Client: The target is a cupin domain protein from Sulfitobacter sp. THAF37: MVRRGARRTIGSNMAGLVEELLSPDLTDDFEVVHSTFQPHSRITDSVIRPTQEVGYLVSGQLEVEIEGTTHLLTPGDSFRVRGEAFRWANPFDTPAVAIWVIAPPVY

The starting antibody Fv, with heavy (HC) and light (LC) chains each numbered sequentially, is: VH: EVQLVESGGGLIQPGGSLRLSCAASGLDFKYLTMSWVRQAPGKGLEWVSVIFSHMMIFYADSVKGRFTISRDNSKNTLYLQMNSLRAEDTAVYYCAREEGEEESWGQGTLVTVSS VL: DIQMTQSPSSLSASVGDRVTITCQASQDIYYNQNWYQQKPGKAPKLLIYDADELQTGVPSRFSGSGSGTDFTFTISSLQPEDIATYYCQQTLNIPFTFGQGTRLEIK

Folding the sequences together gives this model.
Amino acid sequence: MVRRGARRTIGSNMAGLVEELLSPDLTDDFEVVHSTFQPHSRITDSVIRPTQEVGYLVSGQLEVEIEGTTHLLTPGDSFRVRGEAFRWANPFDTPAVAIWVIAPPVY
Amino acid sequence: EVQLVESGGGLIQPGGSLRLSCAASGLDFKYLTMSWVRQAPGKGLEWVSVIFSHMMIFYADSVKGRFTISRDNSKNTLYLQMNSLRAEDTAVYYCAREEGEEESWGQGTLVTVSS
Amino acid sequence: DIQMTQSPSSLSASVGDRVTITCQASQDIYYNQNWYQQKPGKAPKLLIYDADELQTGVPSRFSGSGSGTDFTFTISSLQPEDIATYYCQQTLNIPFTFGQGTRLEIK
Repeated sequence: MVRRGARRTIGSNMAGLVEELLSPDLTDDFEVVHSTFQPHSRITDSVIRPTQEVGYLVSGQLEVEIEGTTHLLTPGDSFRVRGEAFRWANPFDTPAVAIWVIAPPVY
Repeated sequence: EVQLVESGGGLIQPGGSLRLSCAASGLDFKYLTMSWVRQAPGKGLEWVSVIFSHMMIFYADSVKGRFTISRDNSKNTLYLQMNSLRAEDTAVYYCAREEGEEESWGQGTLVTVSS
Repeated sequence: DIQMTQSPSSLSASVGDRVTITCQASQDIYYNQNWYQQKPGKAPKLLIYDADELQTGVPSRFSGSGSGTDFTFTISSLQPEDIATYYCQQTLNIPFTFGQGTRLEIK
């Protein structure tokens, strides 16, 4: 059981990404992460992870680039990343909130 | 209580390589954002590299392609592999960690690149 | 890259004085700005994060204000132990650039 006020923060909010672990720990074959993308934040380079990931946008808007193709996400949209080059940007004035399922956990 | 201790600095000729280590104690390292920041003698602070959770890694343009940040979460240790060193890389190198609103720095390790 | 310009580059003040240091970003960084203190021979120490939030354990005589491009760091009553160089940093986008520093001396 993980209550909202007792979530573990992952990393810092530098580059405007605030992440919290929804999973109780990292002992499962997957993890679930709550990500907040602050207004006007982005990453400068694509990242590649040896994972299967599904993201679901809860609120706000988010641009994602998957293997060079840019998609604008709105609430209710979901997307998949399977080792593809991935980059995100929130060029908007409101936070974007997403839930990620990532398998396996990589750190 | 969290302590960060850098090591591996020293005197090296241009073109050489060094590997810096930053040993952390008192916490589970994998949840942290870890950074390297350097300071040339008598100069200001310069951000060098960051490793976020989930293997997100970024570098300053001045070191990209020459430096590699990595970590070994089983040993609670951050590394900076520095290759093709130049005189302008001479600096005290600090490691820093962040978790949420908390930020800690190590004491620094001096790297001198000189003929 | 986002440039951070501090003013002044150095200053002298007496114990008990109000000290003000400013920092200007080359573009809007919203509240994504930190202040650091570096005493001679020591590592930097975070004092203020997110423009105006005091880090735990930092004396209340230190404060930060501002948003957007213009930021101010204030010591309400200068103490002898405040001899240091002070740095601003933007935390919105990589590279996380620092200002050039402000050297503070007593007298």

Consultant: All structures and binding outcomes here are computational estimates, and none has been measured.

Client: Is the first round, HC F52V with LC T91V, bad news for binding?

Consultant: Yes, predicted binding suffers badly. HC Phe52 and LC Thr91 both rest against target Met14, and Thr91 makes a backbone hydrogen bond with target Ala15. The variant cannot be placed reliably, so neither replacement can be singled out.

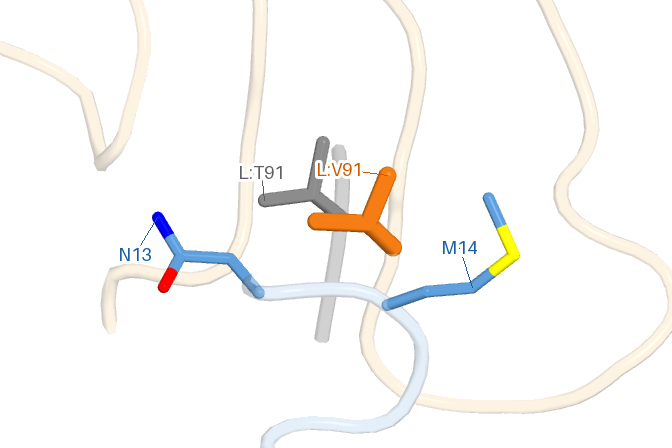
LC T91V near target Asn13 and Met14, with the old side chain gray, the new orange and target residues blue. Throughout, dashed lines are the polar contacts of just the one model drawn; a bond that most other predictions lack is treated as absent in the text.

Client: Briefly: HC E98F/G100N and binding?

Consultant: No appreciable predicted effect. HC Phe98 keeps the glutamate's contact with target Met14 but loses its hydrogen bond to target Ser12, while HC Asn100 drops a backbone bond to target Gly11. Those bonds may be dispensable. The starting sequence remains the working design.

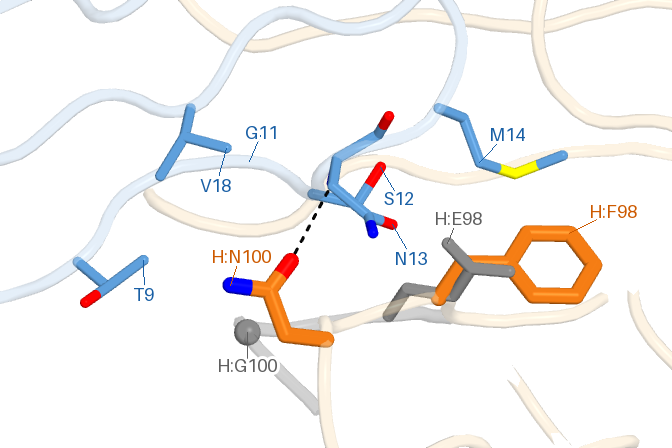
HC E98F/G100N near target Gly11, Ser12, Asn13 and Met14.

Client: Explain what HC T33V/F52M/E98S does.

Consultant: It enhances predicted binding and becomes the working design. HC Met52 reaches target Ala15 as well as Met14, and HC Ser53 and His54 gain hydrogen bonds to target Glu19. Both bonds to target Ser12 disappear. Flexible methionine may fit better, but the three replacements share the credit.

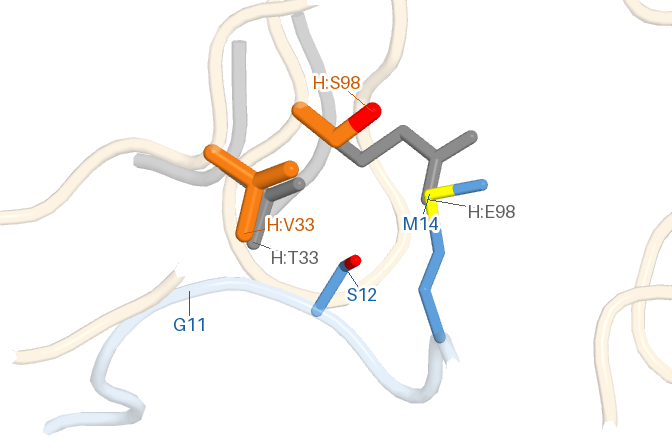
HC E98S and T33V near target Gly11, Ser12 and Met14.

Client: Is HC M52E/H54Y/M55G a better binder than the working design?

Consultant: No, it is predicted to be far poorer, with no dependable pose. It removes HC His54, which bonds to target Glu19 and Glu31, and two methionines covering target Met14, Ala15, Val106 and Tyr107. Charged glutamate and tiny glycine are probably poor substitutes on those largely nonpolar surfaces.

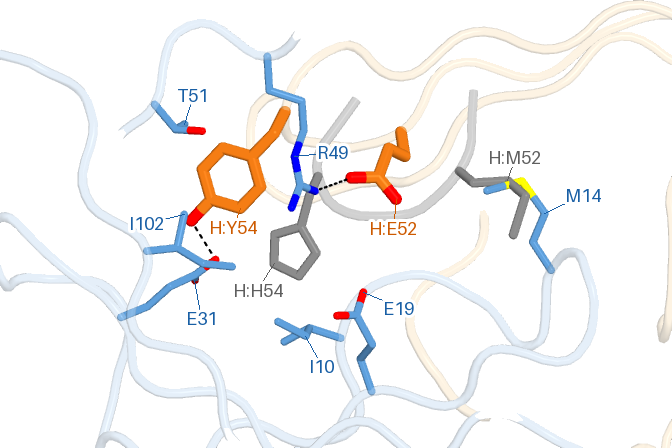
HC H54Y and M52E near target Met14, Glu19, Glu31 and Arg49.

Client: Is binding gained or reduced with HC L32R and LC D50S?

Consultant: Reduced, in the prediction. HC Arg32 reaches the backbone of target Thr9, where leucine only grazed Gly11. However, LC Ser50 loses aspartate's hydrogen bond to target Asn13, and two HC backbone bonds to target Gly11 vanish, which may outweigh the gain.

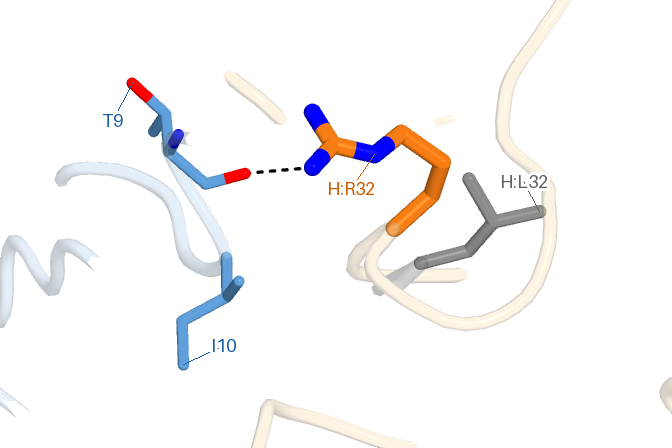
HC L32R near target Thr9 and Ile10.

Client: Is HC S53E/S98G with LC F96Y bad news?

Consultant: Yes, expected binding falls sharply. HC Ser53 hydrogen-bonds to target Glu19, whereas glutamate puts a negative charge beside it, so repulsion is plausible. LC Tyr96 bonds to the backbone of target Ala15, but LC Thr91 loses its own bond there. HC position 98 makes little contact either way.

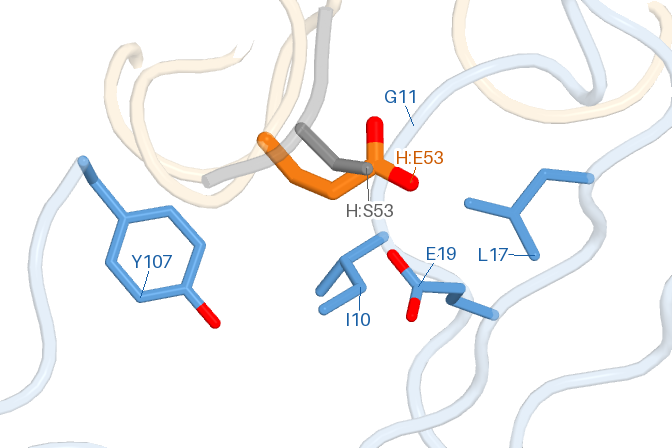
HC S53E near target Ile10, Glu19 and Tyr107.

Client: Briefly: HC H54Y/M55I?

Consultant: It greatly impairs predicted binding. HC Tyr54 lies against target Val106, without histidine's bonds to Glu19 and Glu31. HC Ile55 moves from target Val106 and Tyr107 to Arg49 and Pro50. Tyrosine may be too large for the histidine's site.

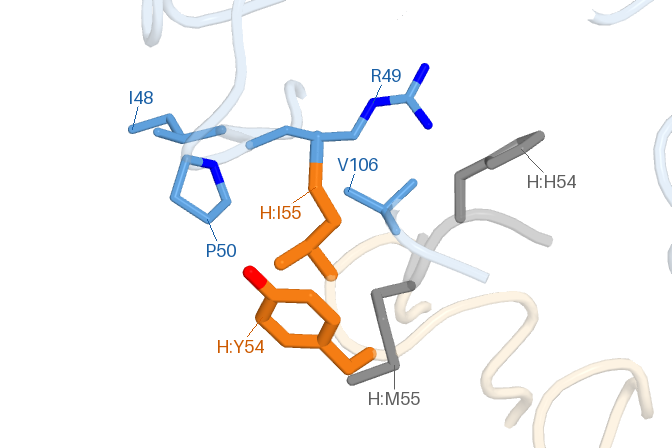
HC H54Y/M55I near target Arg49, Pro50 and Val106, with the old binder laid onto the new pose.

Client: Explain what LC Y31V/Q89E does.

Consultant: It leaves predicted binding about unchanged and is not kept. LC Tyr31's hydrogen bond to target Gln38 goes, as does LC Gln89's faint contact with target Met14. Neither seems to contribute much.

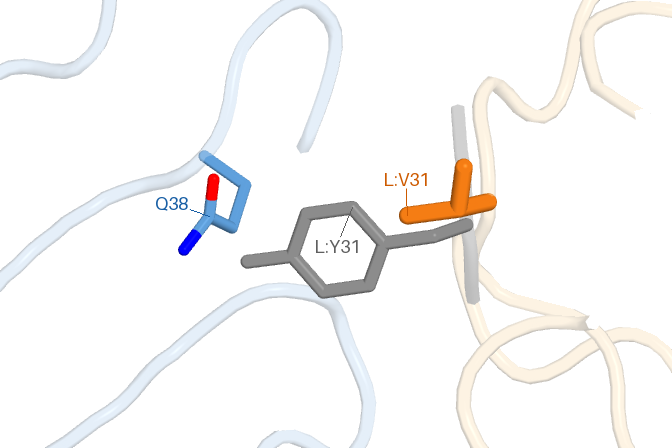
LC Y31V near target Gln38.

Client: Does HC Y31D/L32T/H54M beat the working design?

Consultant: No, its modelled binding is much poorer. HC Asp31 gives up tyrosine's contacts with target Arg8, Gly11 and Leu26 and approaches the like-charged target Glu31. HC Met54 still touches target Ile102 but cannot reproduce histidine's bonds to the glutamates. HC Thr32 remains peripheral.

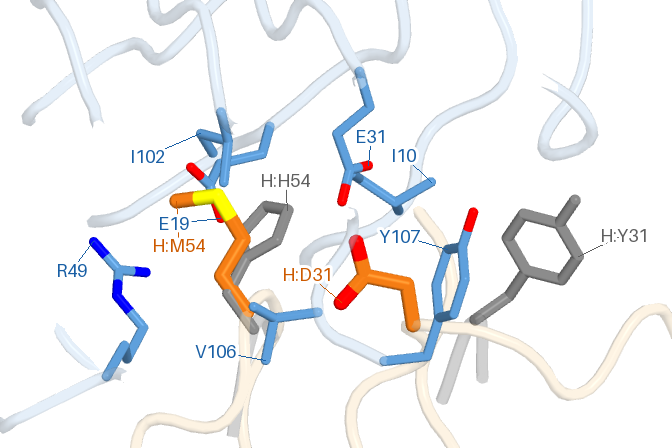
HC H54M and Y31D near target Glu19, Glu31, Ile102 and Tyr107.

Client: Is binding gained or reduced with LC L92F/N93Y?

Consultant: Gained, by prediction, and this becomes the working design. LC Phe92 extends leucine's contact with target Ser41 to Gly16, Gln38 and His40. LC Tyr93 trades a bond to target Arg42's backbone for one to His40's, and lies against both residues. Broad rings appear to suit this loop.

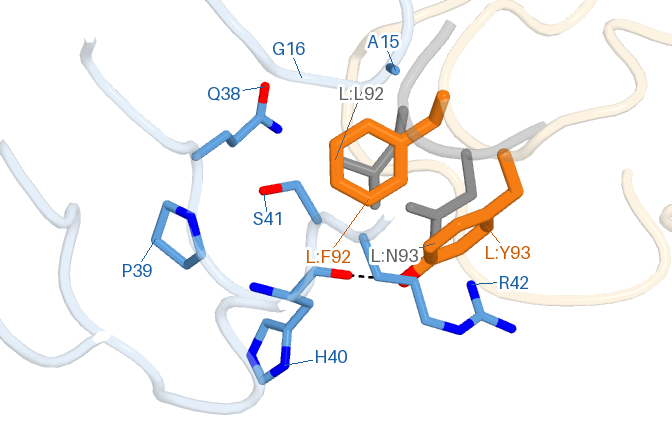
LC L92F/N93Y near target Gly16, Gln38, His40, Ser41 and Arg42.

Client: Is HC Y31N with LC Y31H/N32T bad news?

Consultant: Yes, computed binding suffers. HC Asn31 touches target Ile10 but loses Arg8, Leu26 and the backbone bond to Gly11. LC His31 lets go of target Gln38, and LC Thr32 hardly engages. Since LC Tyr31 was expendable earlier, the HC replacement is the likelier cause.

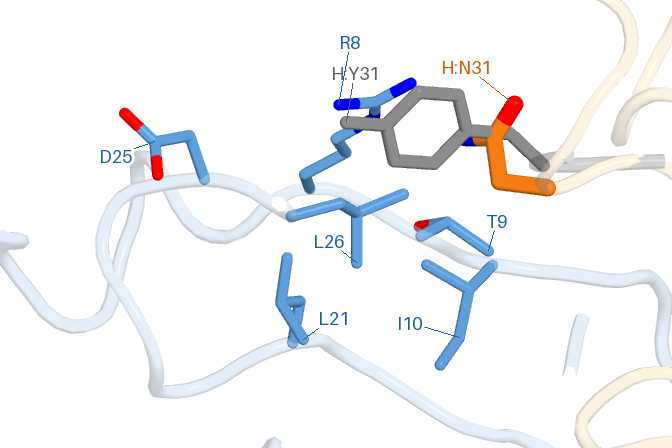
HC Y31N near target Arg8, Ile10 and Leu26.

Client: Briefly: HC Y31R with LC Y30L/F92K?

Consultant: It impairs predicted binding. HC Arg31 brings positive charge close to target Arg8. LC Lys92 bonds to target Gln38 and Pro39, but both it and LC Leu30 lose the rings' contacts with target His40. The new bonds apparently do not compensate.

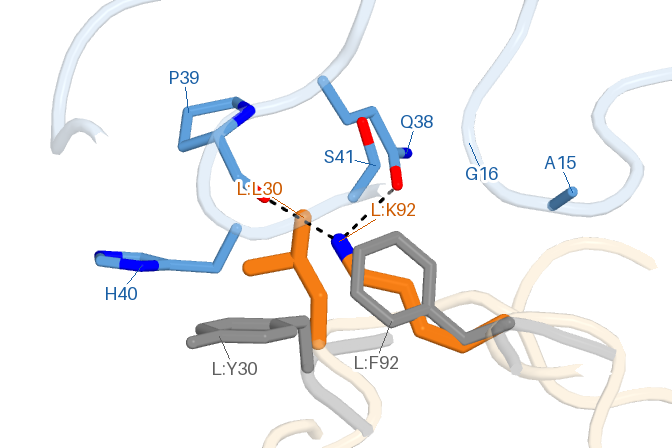
LC F92K and Y30L near target Gln38, Pro39 and His40.

Client: Explain what HC S53P with LC N32Y does.

Consultant: It enhances expected binding and becomes the working design. HC Pro53 gives up serine's bond to target Glu19 but nestles against Ile10, Gly11 and Tyr107, while HC His54 gains a backbone bond to target Val106. LC Tyr32 covers target Asn13 and Gly16, where asparagine made only glancing contacts. Closer packing, and perhaps a stiffer HC loop, may explain the gain.

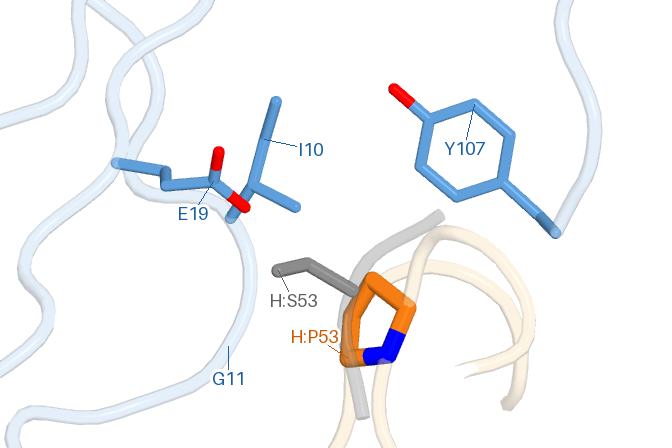
HC S53P near target Ile10, Gly11, Glu19 and Tyr107.

Client: Is HC Y31N/V33A a better binder?

Consultant: No, it is predicted to be poorer. HC Asn31 keeps the backbone bond to target Gly11 but loses tyrosine's packing against Arg8, Leu26 and Tyr107. HC Ala33 only brushes target Gly11, which valine rests on. Both are probably too small.

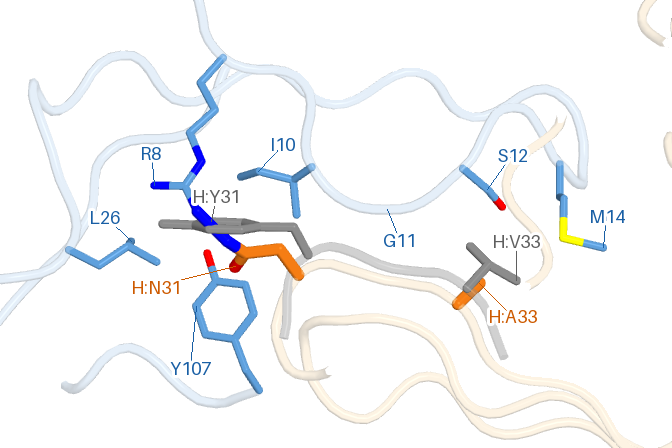
HC Y31N/V33A near target Arg8, Gly11, Leu26 and Tyr107.

Client: Is binding gained or reduced with HC Y31K/F58Y and LC T91S?

Consultant: Greatly reduced in the model, which finds no convincing placement. The round disturbs three patches: HC Tyr31 by target Arg8, HC Phe58 on target Ile43, Asp45 and Val47, and LC Thr91 on target Met14. Lysine could repel Arg8, but the cause is unresolved.

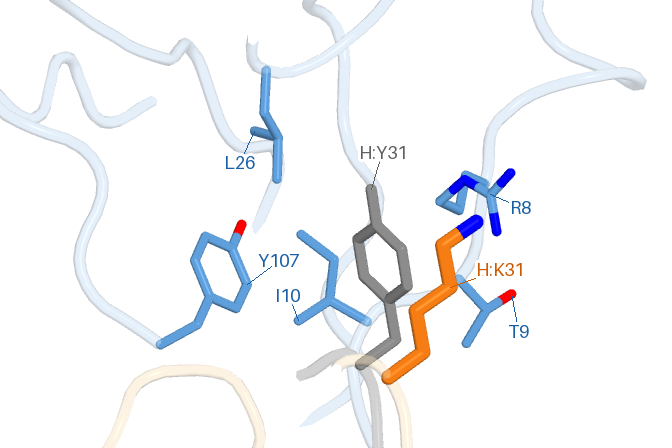
HC Y31K near target Arg8, Leu26 and Tyr107, with the variant laid onto the earlier design's pose.

Client: Is LC Y93R/F96Y bad news?

Consultant: Yes, predicted binding drops steeply and the pose shifts. LC position 93 leaves target His40 and Arg42, and position 96 leaves target Met14 and Ala15; the new residues merely skim target Thr9 and Arg8. Arginine may be repelled by Arg42, and the added hydroxyl may fit poorly.

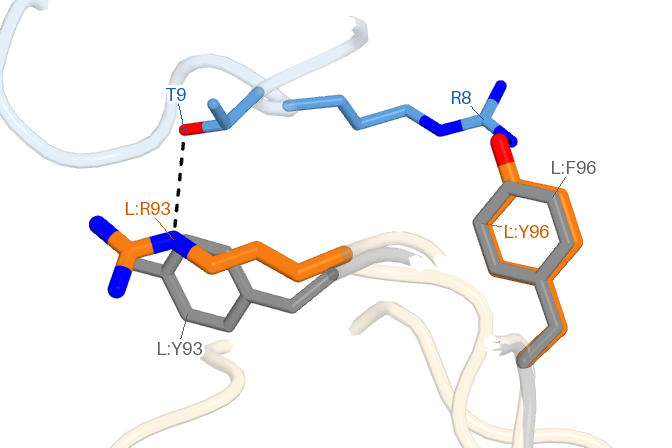
LC F96Y and Y93R near target Arg8 and Thr9, with the old binder laid onto the new pose.

Client: Briefly: HC Y31L with LC Y30G?

Consultant: No clear predicted effect, so the working design stays. HC Leu31 loses target Leu26 but retains Arg8, Tyr107 and the backbone bond to Gly11, suggesting that nonpolar bulk can replace the ring. LC Gly30 gives up target His40 at little apparent cost.

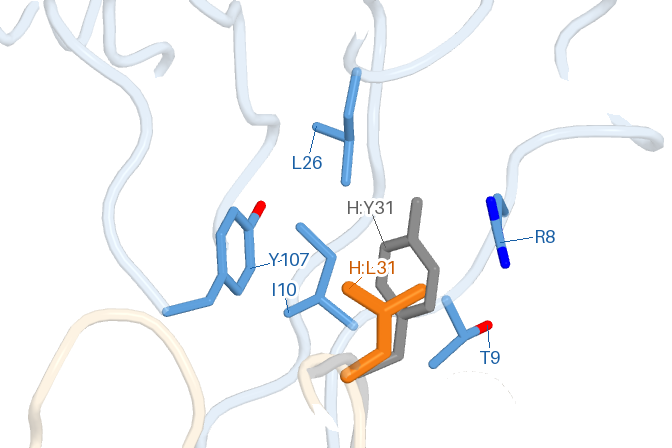
HC Y31L near target Arg8, Leu26 and Tyr107.

Client: Which design is best overall?

Consultant: The one carrying HC T33V/F52M/S53P/E98S and LC N32Y/L92F/N93Y, with a confidently modelled interface and far better predicted binding than the start: VH: EVQLVESGGGLIQPGGSLRLSCAASGLDFKYLVMSWVRQAPGKGLEWVSVIMPHMMIFYADSVKGRFTISRDNSKNTLYLQMNSLRAEDTAVYYCARSEGEEESWGQGTLVTVSS VL: DIQMTQSPSSLSASVGDRVTITCQASQDIYYYQNWYQQKPGKAPKLLIYDADELQTGVPSRFSGSGSGTDFTFTISSLQPEDIATYYCQQTFYIPFTFGQGTRLEIK

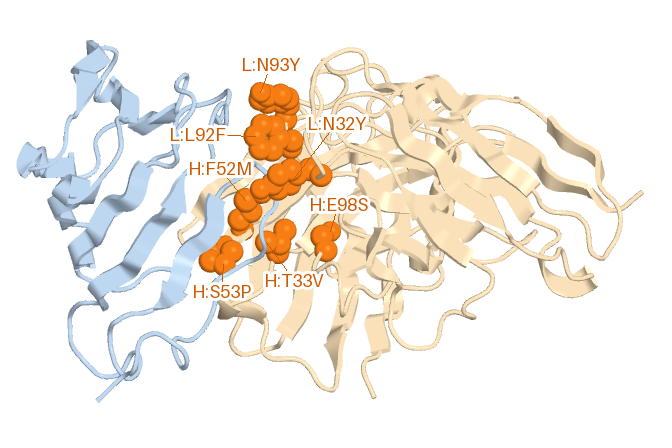
The whole final complex, with the target pale blue, the binder pale orange and side chains that differ from the start as orange spheres.

Client: What does this target want from a binder?

Consultant: The predictions favor HC His54 bonding to target Glu19 and Glu31, flanked by nonpolar HC Pro53 and Met55. They favor tyrosine or leucine at HC 31 against target Arg8 and Tyr107, HC Phe58 on target Ile43 and Val47, and LC Thr91 and Phe96 around target Met14 and Ala15. Aromatic rings suit LC 32, 92 and 93, covering target Asn13, Gly16 and His40 to Arg42. LC 30 and 31 and HC 98 look more tolerant.

They disfavor replacing HC His54, small polar or charged residues at HC 31, tyrosine at LC 96, acids near target Glu19 or Glu31, and bases near target Arg8 or Arg42. Every round combines replacements, so these individual preferences remain inferences.